How can a small helical protein grip a surface where charged side chains and backbone groups lie beside aromatic and aliphatic ones? It must cover the nonpolar parts while leaving no buried polar group without a partner. That is the problem this 73-residue minibinder faces on its target, an RlpA-like protein double-psi beta-barrel domain-containing protein.

Target: MRLTRWSGVVAAAVIGLAFGTGTAHADIPIGKSMSGKATYYNDKGYGACGTLIDASSQDLVAVSPAWWTSANPNNDPLCKGISVQVTYQGKTIKVPVRDKCLSCDATHIDLSQTAFLKFAPLNVGVINGITWKFVK

Starting binder: QELSEEEKAAIFWRALSTIPQSEARQIANAFREMETEEEQEAYFQELVEEYPILSLLTLEDVKEGYRQIGWLQ

Folding the sequences together gives this model.
Amino acid sequence: MRLTRWSGVVAAAVIGLAFGTGTAHADIPIGKSMSGKATYYNDKGYGACGTLIDASSQDLVAVSPAWWTSANPNNDPLCKGISVQVTYQGKTIKVPVRDKCLSCDATHIDLSQTAFLKFAPLNVGVINGITWKFVK
Amino acid sequence: QELSEEEKAAIFWRALSTIPQSEARQIANAFREMETEEEQEAYFQELVEEYPILSLLTLEDVKEGYRQIGWLQ
Repeated sequence: MRLTRWSGVVAAAVIGLAFGTGTAHADIPIGKSMSGKATYYNDKGYGACGTLIDASSQDLVAVSPAWWTSANPNNDPLCKGISVQVTYQGKTIKVPVRDKCLSCDATHIDLSQTAFLKFAPLNVGVINGITWKFVK
Repeated sequence: QELSEEEKAAIFWRALSTIPQSEARQIANAFREMETEEEQEAYFQELVEEYPILSLLTLEDVKEGYRQIGWLQ
């Protein structure tokens, strides 16, 4: 961004001057609506939360590495009762976070196949224009 | 020859980018199911034959990469 640290620090780092300790990105932004896209996957195996998943048959979501804060993802706050609420074309579903989406930008979510099917056929591949938020 | 932790991580991520995610997860599943480090090392040598970039890393480097993903403990 801007070079001046007053500005660099100002732009991103002076965010640390927010009184709500807003720089503590360990806080999941519960209830904050975001716009993005959804893809799907159908992997089976261990997810980032350290539990067995089957994305072909269980409703769940993988979220961007940007939201994970623990050195051991199995112990991350995301793994402790956090879900994503997704809305597309007036339909809303809620799915638990169980995994990390290695290739996802911050607002891109990777839905399990079963969750994605609630919005569109699999041959669509990507649904743009979703809104979503972390919820408990 | 002595790679930094950052260089090891970068090589790991580059390797994973060439492997379909489902296959990369199956590799982690396989490591998790193996009872001995000797079994894991033998499997790792097979992986190096298939994905030569992994020859830049050790077994422990790859396992650490998977731990950082959360697919291995």

All structures and outcomes here come from a structural model, so they are plausible predictions that no experiment has verified. Each step alters the current lead, initially the starting binder, and is compared with it.

## Step 1: S22Q and I69Y

Binder S22, in helix 2, grazes target D43, while I69, in helix 5, rests against target L102. Could S22Q with I69Y boost affinity?

No, binding is predicted to fall sharply, and both are dropped. Q22 contacts target D43 and K44, hydrogen-bonding to the K44 backbone, and Y69 still meets L102, but the binder shifts. The larger side chains may fit only by displacing it.

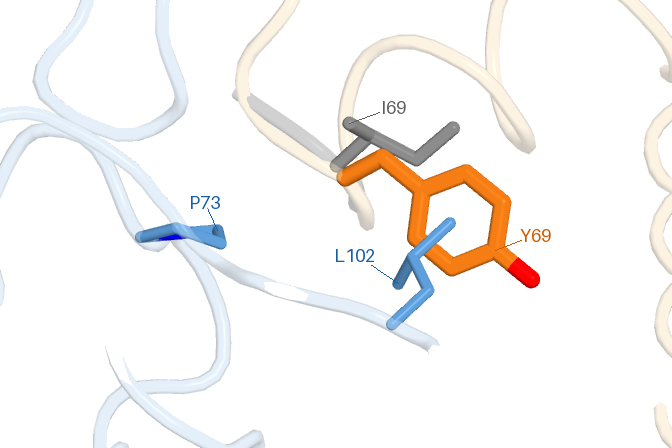
I69Y near target P73 and L102, with the old side chain gray, the new one orange and target residues blue. Throughout, dashed lines are the polar contacts of just the one model drawn; only those that persist from model to model count as bonds in the text.

## Step 2: P20S

Binder P20 is a loop residue with no lasting target contact. Is P20S worth making?

Probably, yes: a gain in binding is predicted, and this becomes the current lead. S20 makes no steady contact either, but neighboring Q21 trades its hydrogen bond with target D43 for bonds to the K100 and L102 backbone, and packs against L102. Removing proline's rigid ring may let the loop settle differently.

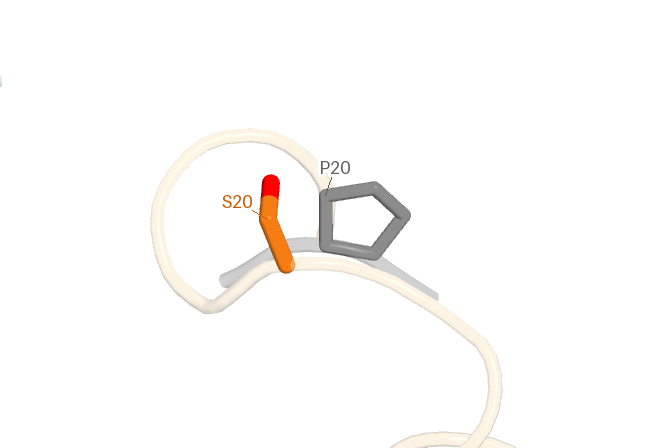
P20S, with no target residue near enough to draw.

## Step 3: A15G and I19M

Neither binder A15, in helix 1, nor I19, in the following loop, steadily touches the target. Are A15G and I19M likely to reinforce the interaction?

Yes, it is likely reinforced, and both join the current lead. Neither new residue makes steady contact. The binder repositions, Q21 loses its bond to target K100 and its packing on L102, and S22 loses a bond to D43. These contacts do not explain the gain.

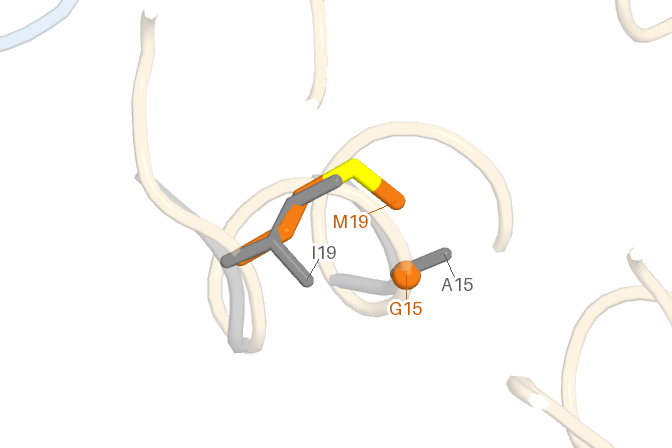
I19M and A15G, with no target residue close enough to show.

## Step 4: D61V and G70E

Binder D61, in helix 5, brushes target W6, and the loop residue G70 forms a backbone hydrogen bond with target N74. Do D61V and G70E improve or spoil binding?

They are predicted to spoil it badly, and are discarded. The model finds no reliable placement for the binder. Glycine may be needed for a tight fit, though this pair cannot assign blame.

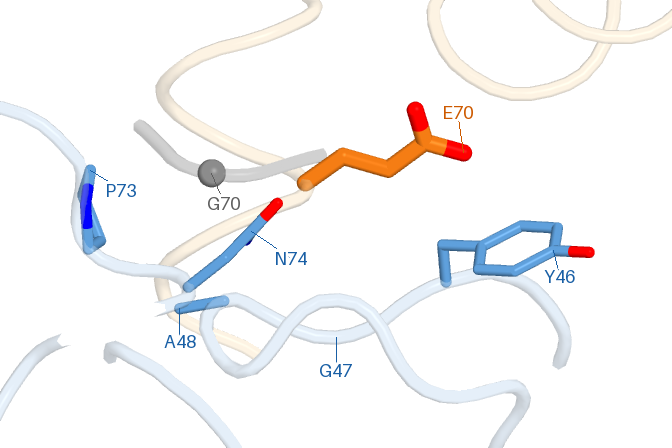
G70E beside target Y46, G47, A48, P73 and N74.

## Step 5: L16I

Binder L16, in helix 1, only skims target L102. With L16I, would the complex be more or less stable?

About equally stable, the model suggests, so L16 stays. Isoleucine skims L102 too, and so marginal a contact probably cannot distinguish the two isomers.

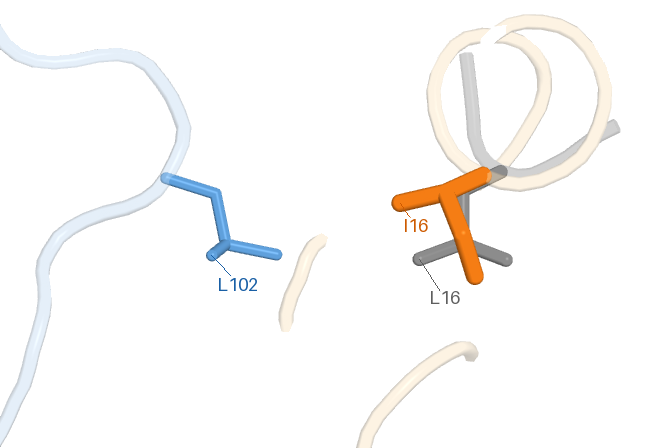
L16I near target L102.

## Step 6: F12W

Binder F12, in helix 1, lies against target W6. True or false: F12W would cost some binding.

True, a large loss is predicted, and F12 stays. W12 has no steady target contact, and two hydrogen bonds disappear: binder Q68 to target K100, and binder W71 to target D99. The larger ring probably fits poorly and disturbs the binder's C-terminal contacts.

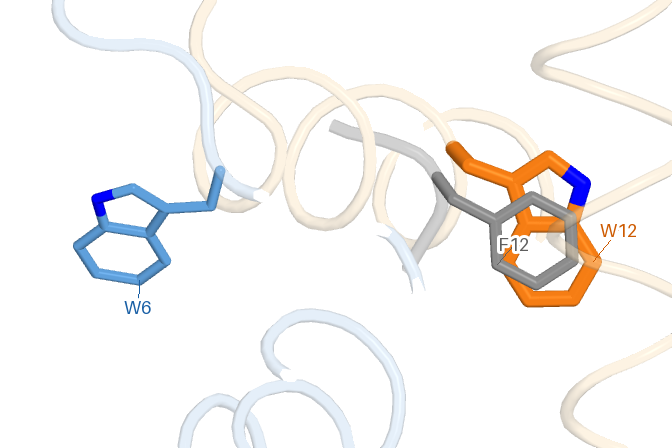
F12W near target W6.

## Step 7: F12W and N29D

Besides F12's contact with target W6, binder N29, in helix 2, hydrogen-bonds to the target K44 backbone. Could F12W with N29D strengthen binding?

No, it likely weakens binding greatly, and the pair is rejected. No dependable pose emerges. Aspartate lacks asparagine's hydrogen-bond donor and brings negative charge near target D43, but F12W is damaging alone, so N29D's share is unknown.

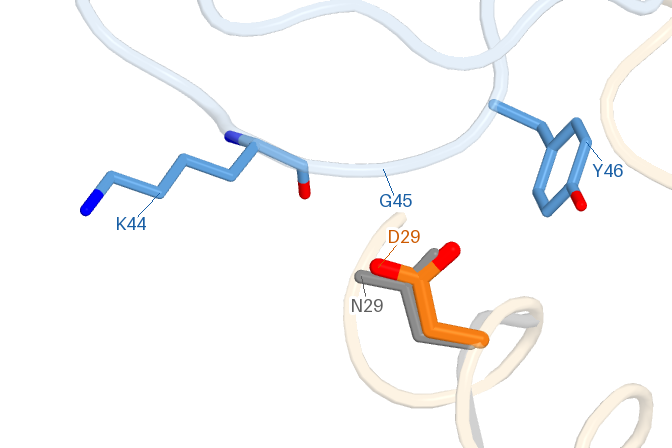
N29D beside target K44, G45 and Y46.

## Step 8: E6A and R32P

Binder E6, in helix 1, has no steady target partner, while R32, in helix 2, leans on target Y46. Are E6A and R32P worthwhile?

Probably not; binding is predicted to fall, and neither is kept. A6 remains out of contact and P32 loses Y46, although binder S22 regains its bond to target D43. Proline, which lacks a backbone NH and disrupts helices, is the likelier cause.

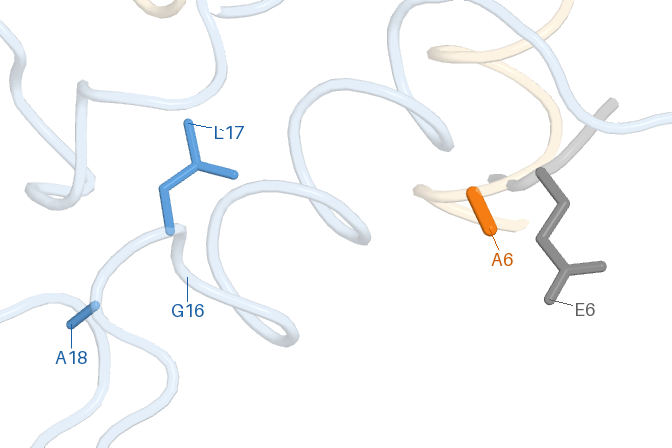
E6A near target G16, L17 and A18.

## Step 9: G70Q

Binder G70 bonds to target N74 through its backbone. Is G70Q likely to reinforce the interaction?

No, it is likely to undermine it severely, so G70 stays. As with glutamate here, the binder cannot be placed with confidence. Since neutral glutamine is enough, the trouble is probably bulk, or a backbone shape that only glycine adopts easily.

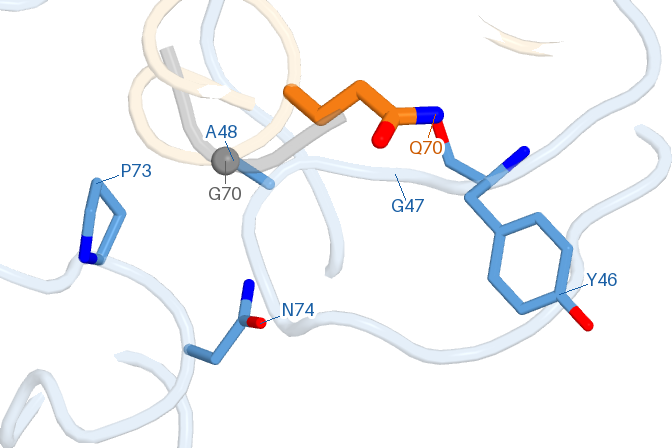
G70Q beside target Y46, G47, A48, P73 and N74.

## Step 10: E5G and A9V

In helix 1, binder E5 grazes target L3, T4 and W6, and A9 sits against W6. Do E5G and A9V help or hurt binding?

Neither, by prediction, and the current lead stands. The binder moves, and both positions lose steady contact, suggesting that these particular contacts are dispensable.

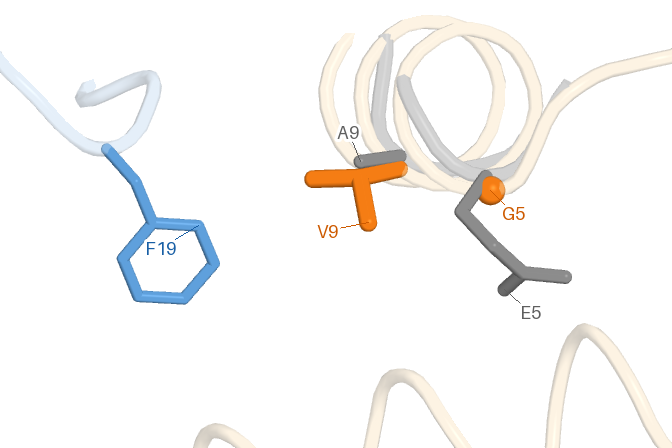
E5G and A9V, with target F19.

## Step 11: A9E and W71L

Binder A9 touches target W6, while the loop residue W71 packs against target G47 and L102 and hydrogen-bonds to D99. Would A9E with W71L make the complex more or less stable?

Much less stable in the model, so both are dropped. No convincing pose remains. Leucine can supply neither tryptophan's broad face nor its ring NH, a plausible cause, though the new charge at position 9 may contribute.

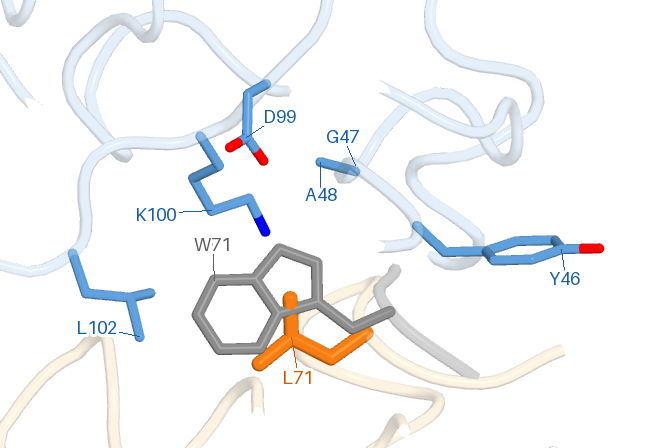
W71L among target Y46, G47, A48, D99, K100 and L102.

## Step 12: R32N and I69M

Binder R32 contacts target Y46; I69 rests on target L102 and makes a backbone hydrogen bond with K100. True or false: R32N with I69M would sacrifice binding.

True, the expected loss is large, and the pair is set aside. N32 keeps Y46 and binder Q73 joins it, but the pose moves and M69 only brushes target A48, P73 and L102. Binder Q68 and W71 lose their bonds to target K100 and D99. Flexible methionine may brace this segment less well than branched isoleucine.

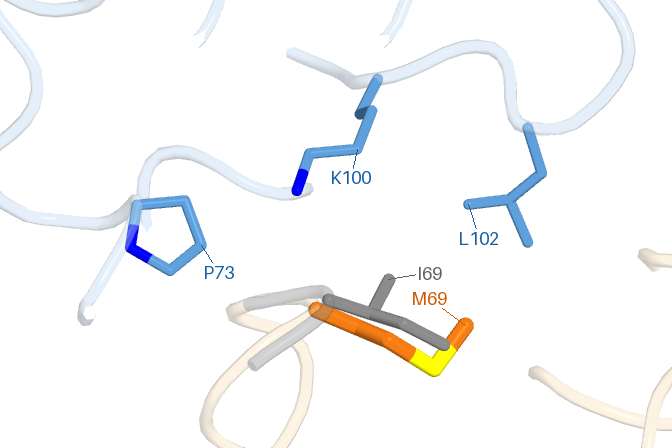
I69M near target P73, K100 and L102.

## Step 13: E60D

Binder E60, in helix 5, makes no persistent target contact. Could E60D raise affinity?

No, predicted binding stays level, and E60 remains. D60 keeps the charge and is also out of contact, so the target probably senses little difference.

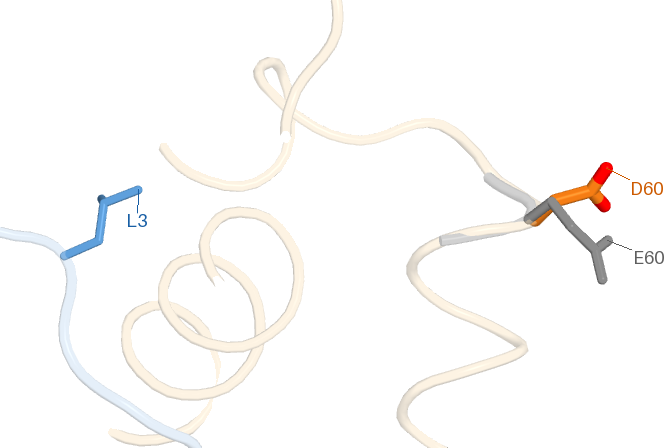
E60D near target L3.

## Step 14: E5D and R32N

Binder E5 lightly touches target L3, T4 and W6, and R32 packs against target Y46. Is it worth pairing E5D with R32N?

Probably, yes: stronger binding is predicted, and both enter the current lead. Binder D5 and E64 now pack against target W6, while N32 and Q73 pack against Y46. Fuller coverage of both rings may explain the gain, though neither change is tested alone. The result also points to I69M as the problem in step 12.

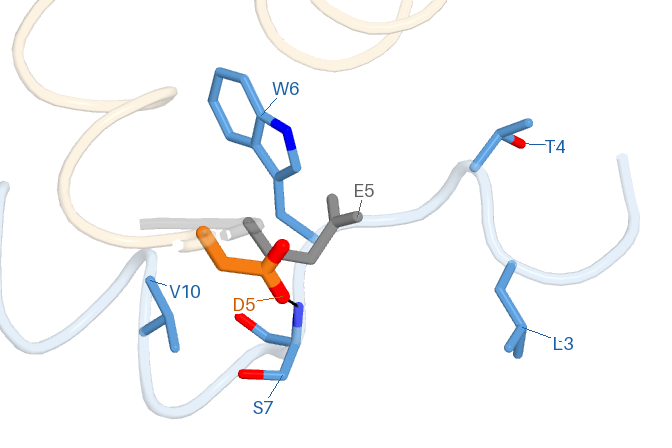
E5D near target L3, T4, W6, S7 and V10.

## Step 15: N32F and E64A

Binder N32 lies on target Y46, and E64, in helix 5, on target W6. Would N32F and E64A reinforce the interaction?

No, they likely weaken it, and neither is retained. F32 still meets Y46 and binder S22 bonds to target D43, but A64, D5 and Q68 all lose target W6. The thinner cover on that ring may be responsible, although F32 cannot be ruled out.

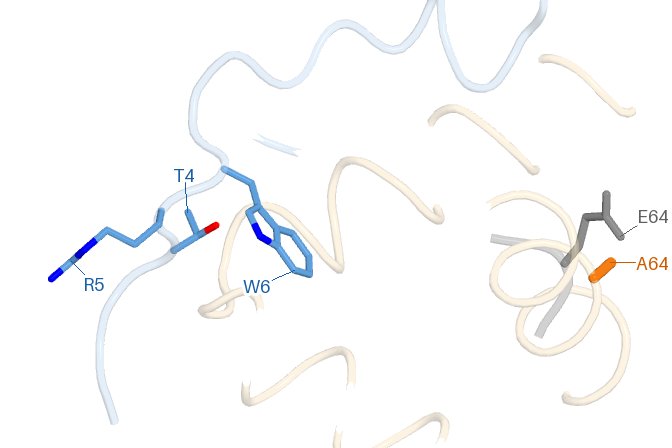
E64A near target T4, R5 and W6.

## Step 16: D5E and N32H

Binder D5 contacts target W6, and N32 contacts target Y46. Do D5E and N32H tend to improve or spoil binding?

They seem to do neither in the model, so the current lead holds. H32 keeps Y46, though binder Q73 lets go of it, and E5, K8 and E64 lose target W6. Several peripheral contacts can apparently go at little cost.

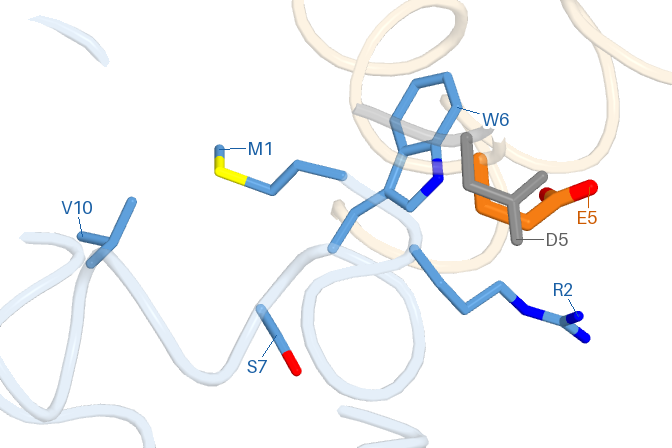
D5E near target M1, R2, W6, S7 and V10.

## Step 17: D5E and E64K

Binder D5 and E64 both touch target W6. With D5E and E64K, would the complex gain or lose stability?

It is predicted to be about as stable, and neither change is adopted. The binder shifts, and E5, K64 and K8 all lack steady contact with W6. Position 64 tolerates a charge reversal here, so losing its contact probably does not explain step 15 alone.

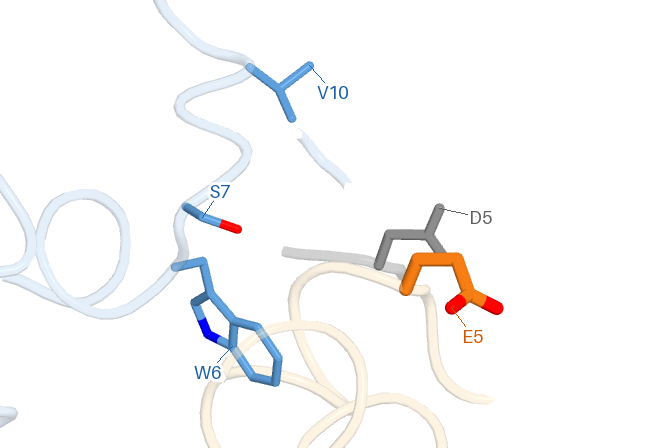
D5E near target W6, S7 and V10.

## Step 18: G65L

Binder G65, in helix 5, just reaches target W6. True or false: G65L would give up some binding.

True, a loss is predicted, and G65 stays. L65 has no steady target contact, the pose moves, and binder D5, K8 and F12 lose W6, while S22 bonds to target D43. Leucine may crowd the space between helices 1 and 5 where W6 sits.

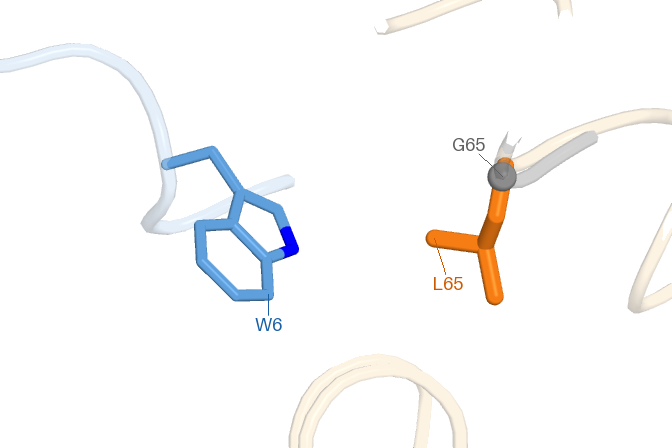
G65L near target W6.

## What this target wants

The best design comes from step 14 and carries E5D, A15G, I19M, P20S and R32N. Its interface is modelled with confidence, and it is predicted to bind far better than the starting binder.

Final binder: QELSDEEKAAIFWRGLSTMSQSEARQIANAFNEMETEEEQEAYFQELVEEYPILSLLTLEDVKEGYRQIGWLQ

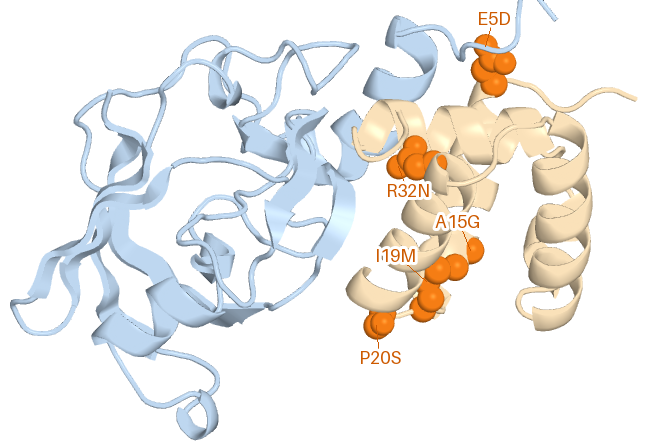
The final complex, with the target pale blue, the binder pale orange and side chains that differ from the start as orange spheres.

The predictions favor preserving the binder's C-terminal segment. Q68 and I69 make backbone hydrogen bonds with target K100, branched I69 covers L102, and side-chain-free G70 bonds to N74. W71 offers both a broad ring for target G47 and L102 and a donor for D99.

Helix 2 supplies polar partners. Binder R25, never varied, forms salt bridges with target D43 and D99 and bonds to the Y46 backbone, while the amides of Q21 and N29 bond to the backbone of target L102 and K44. Binder N32 and Q73 flank target Y46, and histidine also appears acceptable at 32.

On helix 1, the model prefers phenylalanine to tryptophan at 12, against target W6, while binder W13, also untested, covers target V14 and L102. The outer contacts with W6 look more forgiving, and serine is favored over proline at binder position 20, away from direct contact.

The predictions argue against added bulk at binder positions 12, 65 and 70. Less certainly, because these came in pairs, they also disfavor replacing I69 or W71 and putting proline at 32.